Client: The target is an SDR family oxidoreductase from an uncultured Rubinisphaera species: GQTSFEDWQNVINVNLNSCFHVLKASLKPMQKSGGAIVFVSSVAAEIGMSNHEAIAAAKAGVVGLARSAAASYSNRNIRVNCVAPGFTVTEMTRQIWENDQSRQISESMNPLGTLGEPQYISSCISWLLNEENKWVNGQVISVDGGMSTVLPKPKARVSL

The starting binder is this nanobody: QVQLVESGGGLVQPGGSLRLSCAASGSIYNIAAFGWYRQAPGEQRESVASMTRNGFIYYADSVKGRFTISRDNAKNTVALQMNSLKPEDTAVYYCHAIAQELFVFGQYWGQGTQVTVSS

Predicted starting complex, target first:
Amino acid sequence: GQTSFEDWQNVINVNLNSCFHVLKASLKPMQKSGGAIVFVSSVAAEIGMSNHEAIAAAKAGVVGLARSAAASYSNRNIRVNCVAPGFTVTEMTRQIWENDQSRQISESMNPLGTLGEPQYISSCISWLLNEENKWVNGQVISVDGGMSTVLPKPKARVSL
Amino acid sequence: QVQLVESGGGLVQPGGSLRLSCAASGSIYNIAAFGWYRQAPGEQRESVASMTRNGFIYYADSVKGRFTISRDNAKNTVALQMNSLKPEDTAVYYCHAIAQELFVFGQYWGQGTQVTVSS
């Protein structure tokens, strides 16, 4: 709701348009041997979060892009799937997890009471790309501790 | 875009050695993992060895102790040193890469190089 038009446009360019450009670039290298693609969406595309309109729109668009690409390129042995991570401790989220109050709020929103780690996300991506899992196509897998899909009773916070 | 080019295949006697190499072109900054697969006639393609950017290494049980995977991040290459080769190692060996560009991960294959171990 407080995003300028320029900020909106930048979020769309970085998060959605970039995925389209990379998809286009990947098709020729995969032409003969096929391949697999995983797009990274976000929990923000899956459940409504205040003040996330631009990123939610972009990442929901990524889900749509992934599903359509999976359909369009299945006859070329190209699988396309999508991962939707929850809040994950990264350099990009440093200002959130470094602040005690922001960190505790983020943890309390998660059914498992924790923040994500990059290896949780990379493990799922690796699984989706693994040749042994070649029957998995067109899927959107939320790796978010249940944030987008389950609602347990609130947990007590460690620091009150 | 990522393109993978294998080299180093050929004919070798049992007990011999070969070194396979694979070079990736295109976006070299974000190859998260390199690997090698092989396919013998009439068989399914199977994973032989892989190595992540973080240094995690996998080997198939059939090649442990005989094969060594290595990568050179500066040259964006991966190699497979194959020692104590057996007739059962005869196959087409494929280079495999997982590359990342921003929010997209892609799996790519080379065209393959033949390794023949004659008994």

How does it sit?

Consultant: Mainly through CDR3. Numbering each chain sequentially, binder Phe103, Phe105 and Gln107 form backbone hydrogen bonds with Val40, Val38 and Ala36 along a target strand. Between them, binder Val104 rests against target Cys19, Val22 and Phe39, while binder Tyr108 covers target Ser26, Pro29 and Met30 on a helix. All structures and binding changes here are computed, with no measurement to confirm them.

Client: In which direction do the binder mutations V104I and Q107Y push binding?

Consultant: Sharply downward, by prediction. The candidate has no reliable pose. Isoleucine may crowd the site Val104 fills, but Gln107 changes too, so neither can be singled out.

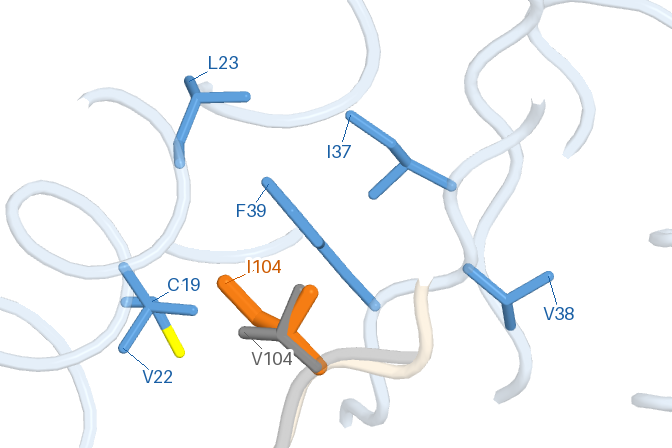
V104I near target Cys19, Val22 and Phe39, with the old side chain gray, the new one orange and target residues blue. The close-ups each come from a single predicted structure, whose polar contacts are dashed; the text goes by what most predictions agree on, which may be fewer bonds.

Client: Do V104P, Q107K and Y108F strengthen or weaken the complex?

Consultant: They are predicted to weaken it greatly, again leaving the pose uncertain. Proline lacks a backbone NH and constrains the chain, so it could disrupt the strand pairing, though the other mutations may contribute.

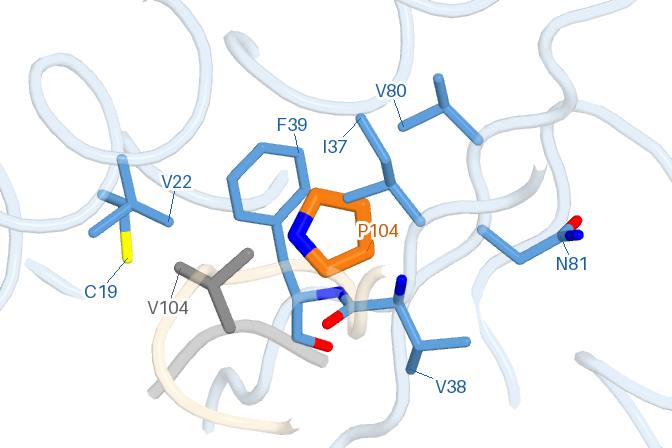
V104P laid onto the earlier design's pose, near target Cys19, Val22 and Phe39.

Client: What is the net effect of F103D and Q107L?

Consultant: A predicted gain, making this the working design. Asp103 gives up the ring's contacts with target Val14 and Asn15 but forms a salt bridge with target Lys59. Leu107 adds a nonpolar contact with target Leu129. Both keep their backbone hydrogen bonds, and either or both could explain the gain.

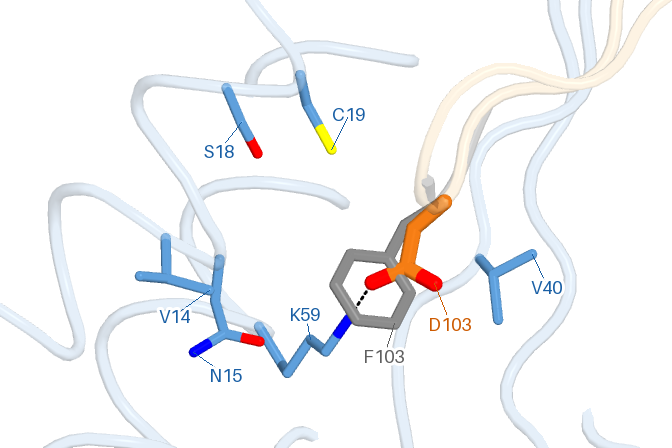
F103D beside target Asn15, Val40 and Lys59.

Client: How does a candidate with V104M and Y108M rank against the working design?

Consultant: Far below it in predicted binding, with no dependable pose. Flexible methionines may be poor substitutes for a compact valine and a broad ring against the target helix.

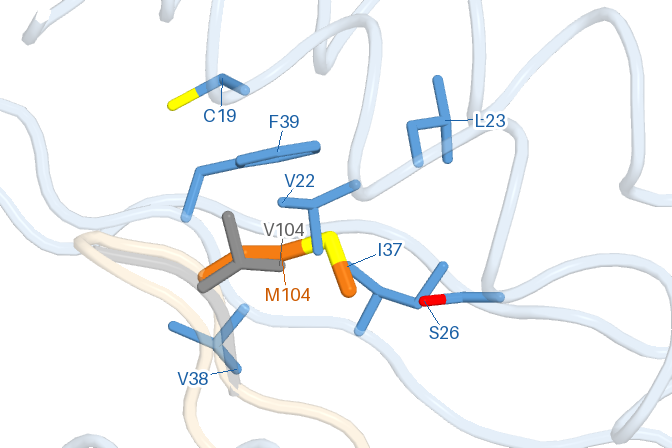
V104M among target Cys19, Val22, Leu23 and Phe39.

Client: With Y29D, F34M and G106A, is binding retained, exceeded or reduced?

Consultant: The candidate exceeds the working design in predicted binding and replaces it. The contacts don't explain why. Binder positions 29 and 34 in CDR1 make no lasting target contact before or after, and Ala106, like the glycine, only grazes target Met30, Ala36 and Ile37. Alanine might steady the backbone, but its effect isn't isolated.

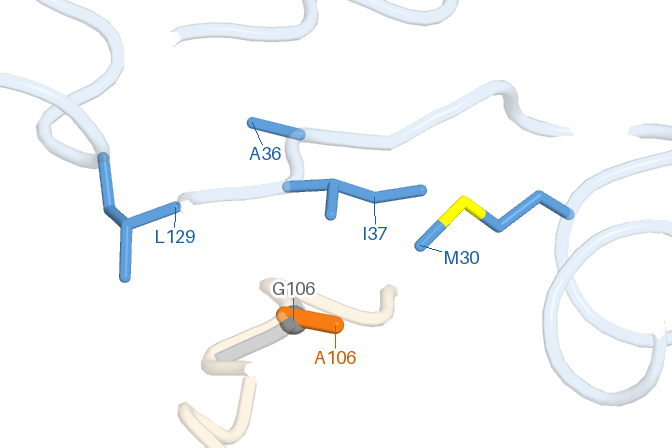
G106A near target Met30, Ala36 and Ile37.

Client: Which way does binding move with F105L and L107K?

Consultant: Steeply downward in the model, although both backbone hydrogen bonds survive. Leu105 still touches target Ile125 but loses side-chain packing on target Val40. Lys107 gains a hydrogen bond to the backbone of target Leu129 but stops packing on target Ala36. Nonpolar coverage seems to matter more here than the extra bond.

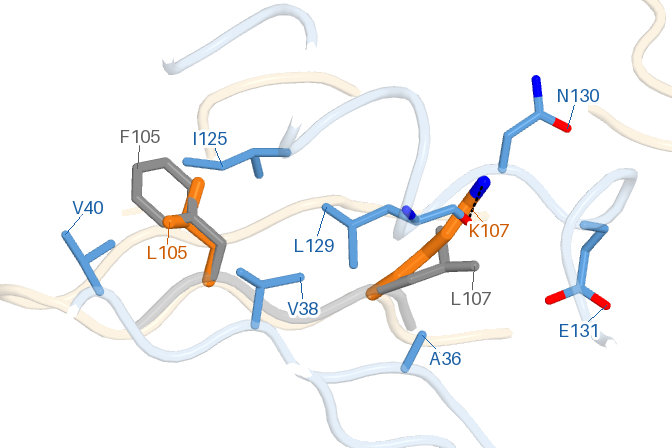
F105L and L107K beside target Ala36, Val40, Ile125 and Leu129.

Client: Where do N30S and A99T push binding?

Consultant: Upward, by prediction, so both are carried forward. Neither binder position, in CDR1 and CDR3 respectively, holds a steady target contact before or after, and binder Ile98 loses its contact with target Leu129. The contacts leave this gain unexplained.

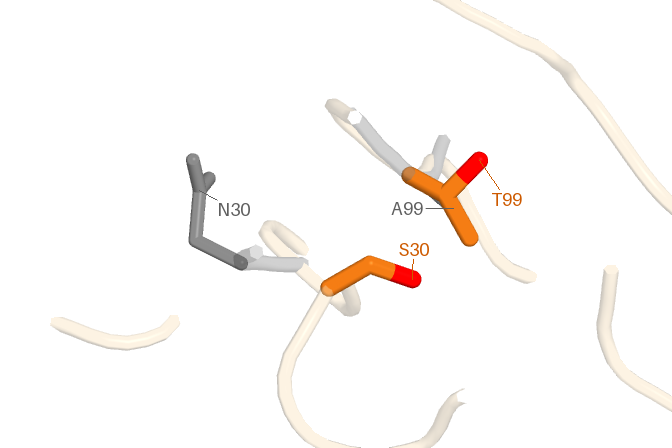
N30S and A99T, with no target residue close enough to draw.

Client: Do L102Q, V104S and Y108R make the complex stronger or weaker?

Consultant: Much weaker, the model suggests. Gln102 hydrogen-bonds to target Ser18, which the leucine only brushed. Binder Tyr37 also bonds to target Asn130, and binder Ile98 regains target Leu129. However, Ser104 loses target Cys19, Arg108 keeps only Pro29 of the tyrosine's three target partners, and binder Leu107 stops packing on target Ala36. The lost packing probably outweighs the additions.

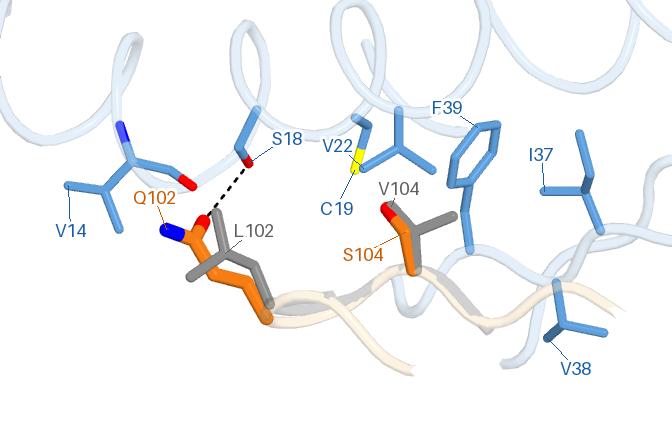
V104S and L102Q near target Ser18, Cys19, Val22 and Phe39.

Client: What do I28T and F105Y amount to?

Consultant: No clear net effect is predicted, so the working design stays. Binder position 28 in CDR1 has no steady target contact either way. Tyr105 keeps the backbone bond to target Val38 and the packing on target Val40 and Ile125, suggesting that the ring matters and a hydroxyl is tolerated.

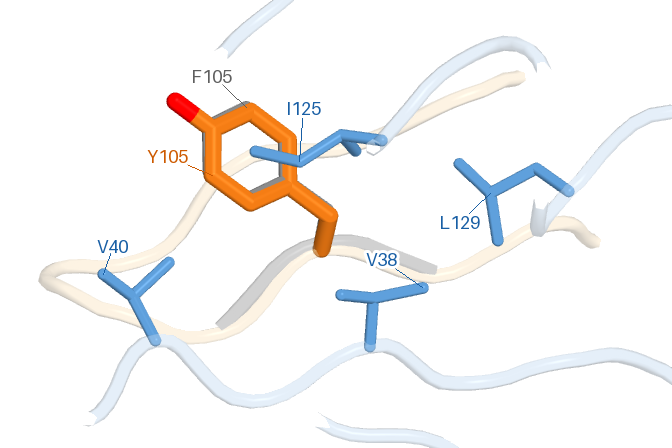
F105Y beside target Val38, Val40 and Ile125.

Client: Where does I28T with F56R rank?

Consultant: About level with the working design in predicted binding, and it isn't adopted. Like position 28, binder position 56 in CDR2 stays out of regular contact with the target, which may be why a new charge matters little.

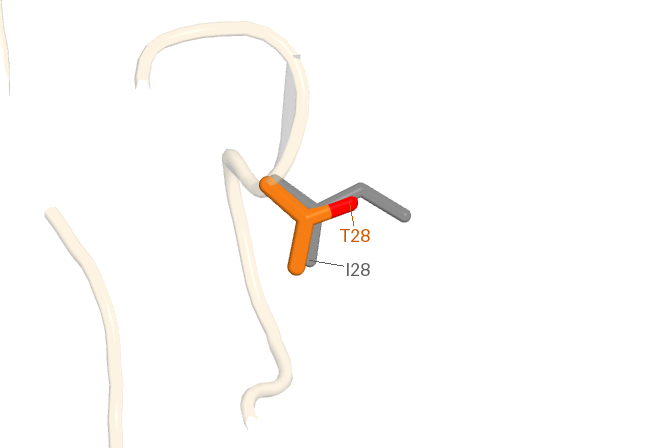
I28T, with no target residue within drawing range.

Client: Does I28T with Y58K retain, exceed or fall short of the working design's binding?

Consultant: It roughly retains it, by prediction, and nothing is carried forward. Neither the old nor the new side chains engage the target consistently, at position 28 or at 58 in CDR2.

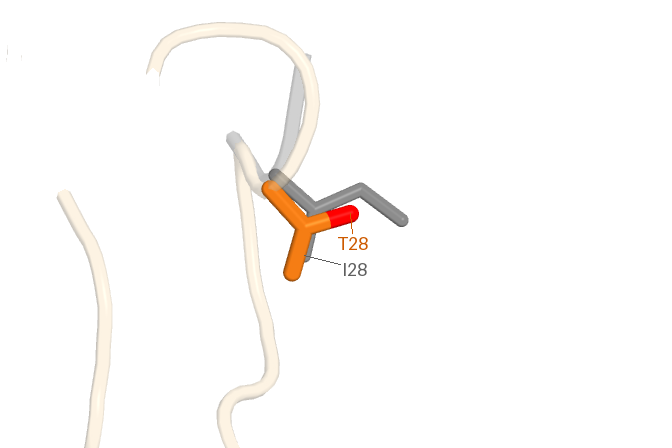
I28T in this candidate, again with no target residue near enough to show.

Client: Which direction does binding move with D103V and V104M?

Consultant: Downward, in the prediction. Val103 keeps the backbone bond to target Val40 and touches target Cys19, but forfeits the salt bridge with target Lys59. Met104 trades target Cys19 for Leu23 and Ile37 while keeping Val22 and Phe39. Methionine can therefore be accommodated, and the missing charge pair is a plausible, though not isolated, cause.

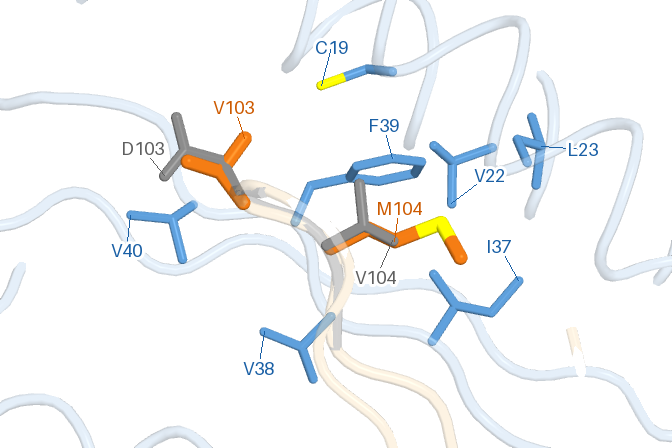
D103V and V104M among target Cys19, Val22, Leu23, Ile37 and Val40.

Client: Which way do V104H and Y108L push binding?

Consultant: Far downward, as modelled, and no trustworthy pose emerges. A polar ring probably suits the valine's nonpolar site poorly, and leucine may cover less of the target helix than tyrosine.

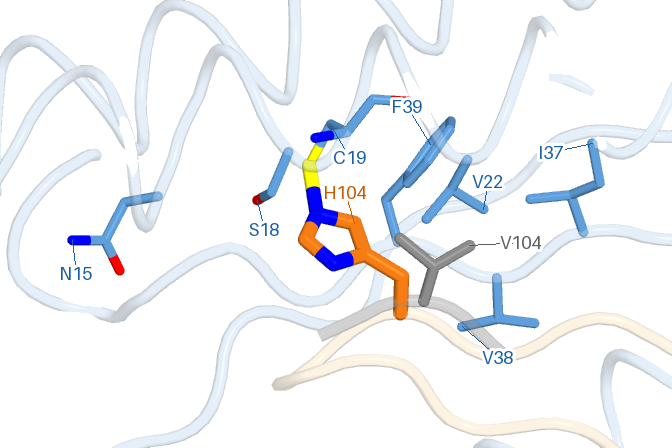
V104H near target Cys19, Val22 and Phe39.

Client: Do L102I and A106R strengthen or weaken the complex?

Consultant: They are expected to weaken it severely, and the pose is unresolved. Leu102 only skims target Ser18, while Ala106 lies near target Met30, Ala36, Ile37 and Leu129. A long, charged arginine in those nonpolar surroundings is the likelier culprit.

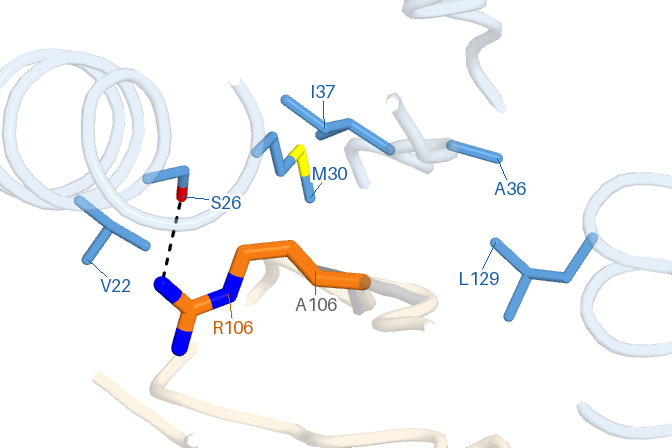
A106R near target Met30, Ala36, Ile37 and Leu129.

Client: What is the net result of D103E and L107Y?

Consultant: A predicted loss, which the contacts don't explain. Glu103 still pairs with target Lys59, Tyr107 still packs on target Ala36 and Leu129, and both backbone bonds remain. The larger side chains may simply fit less well.

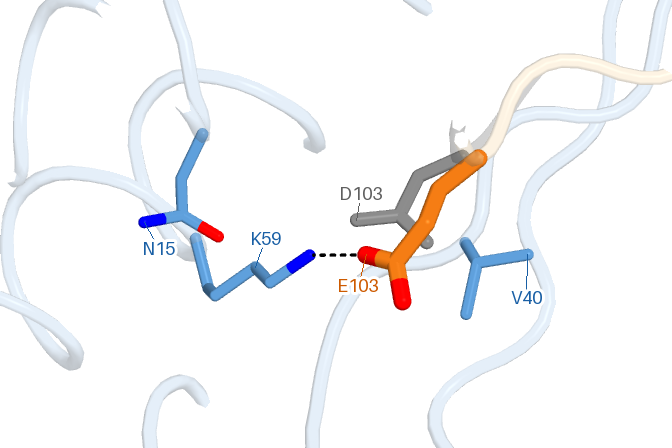
D103E beside target Asn15, Val40 and Lys59.

Client: How does F105Y with L107H and Y108R rank?

Consultant: Far below the working design in predicted binding, without a credible pose. Tyr105 is tolerated in an earlier candidate, so suspicion falls on the other two, which put polar or charged groups where Leu107 and Tyr108 cover largely nonpolar target surface.

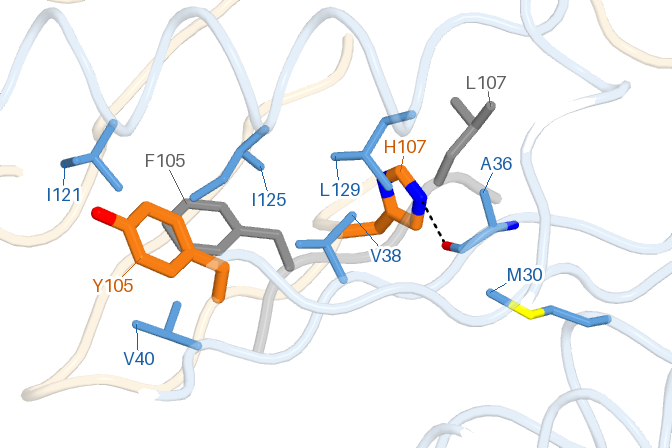
F105Y and L107H near target Ala36, Val40, Ile125 and Leu129.

Client: Which design is best overall?

Consultant: The one carrying Y29D, N30S, F34M, A99T, F103D, G106A and Q107L. Its predicted binding is far better than the start's, and its modelled interface is confident, with binder framework residues Tyr37, Arg45 and Trp109 also resting against target Glu131. Its sequence is: QVQLVESGGGLVQPGGSLRLSCAASGSIDSIAAMGWYRQAPGEQRESVASMTRNGFIYYADSVKGRFTISRDNAKNTVALQMNSLKPEDTAVYYCHAITQELDVFALYWGQGTQVTVSS

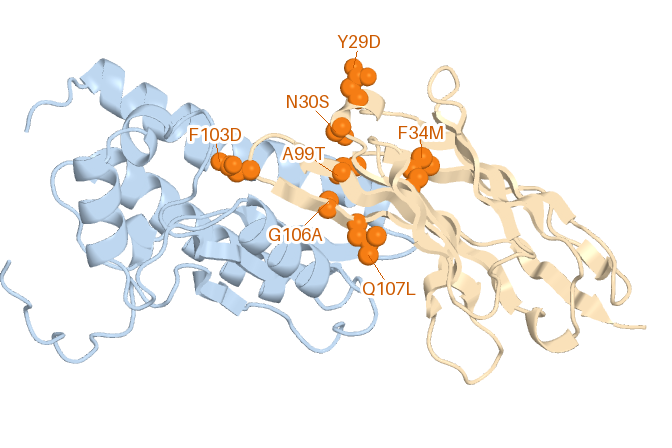
The final complex, with the target pale blue, the binder pale orange and side chains that differ from the start as orange spheres.

Client: So what does this target want from a binder?

Consultant: The predictions favor a CDR3 whose positions 103, 105 and 107 pair through the backbone with target Val40, Val38 and Ala36. Along it, they favor aspartate at 103 facing target Lys59, compact valine at 104, an aromatic ring at 105 over target Val40 and Ile125, a small residue at 106, leucine at 107 against target Leu129, and tyrosine at 108 on the helix. The CDR1 and CDR2 positions tried appear more forgiving.

They argue against bulk at 106, against charge or added polarity at 104 and 107, and against trading nonpolar packing for extra hydrogen bonds. Every candidate that alters Val104 or Tyr108 fares worse, although mutations always come in combination, so each single preference remains an inference.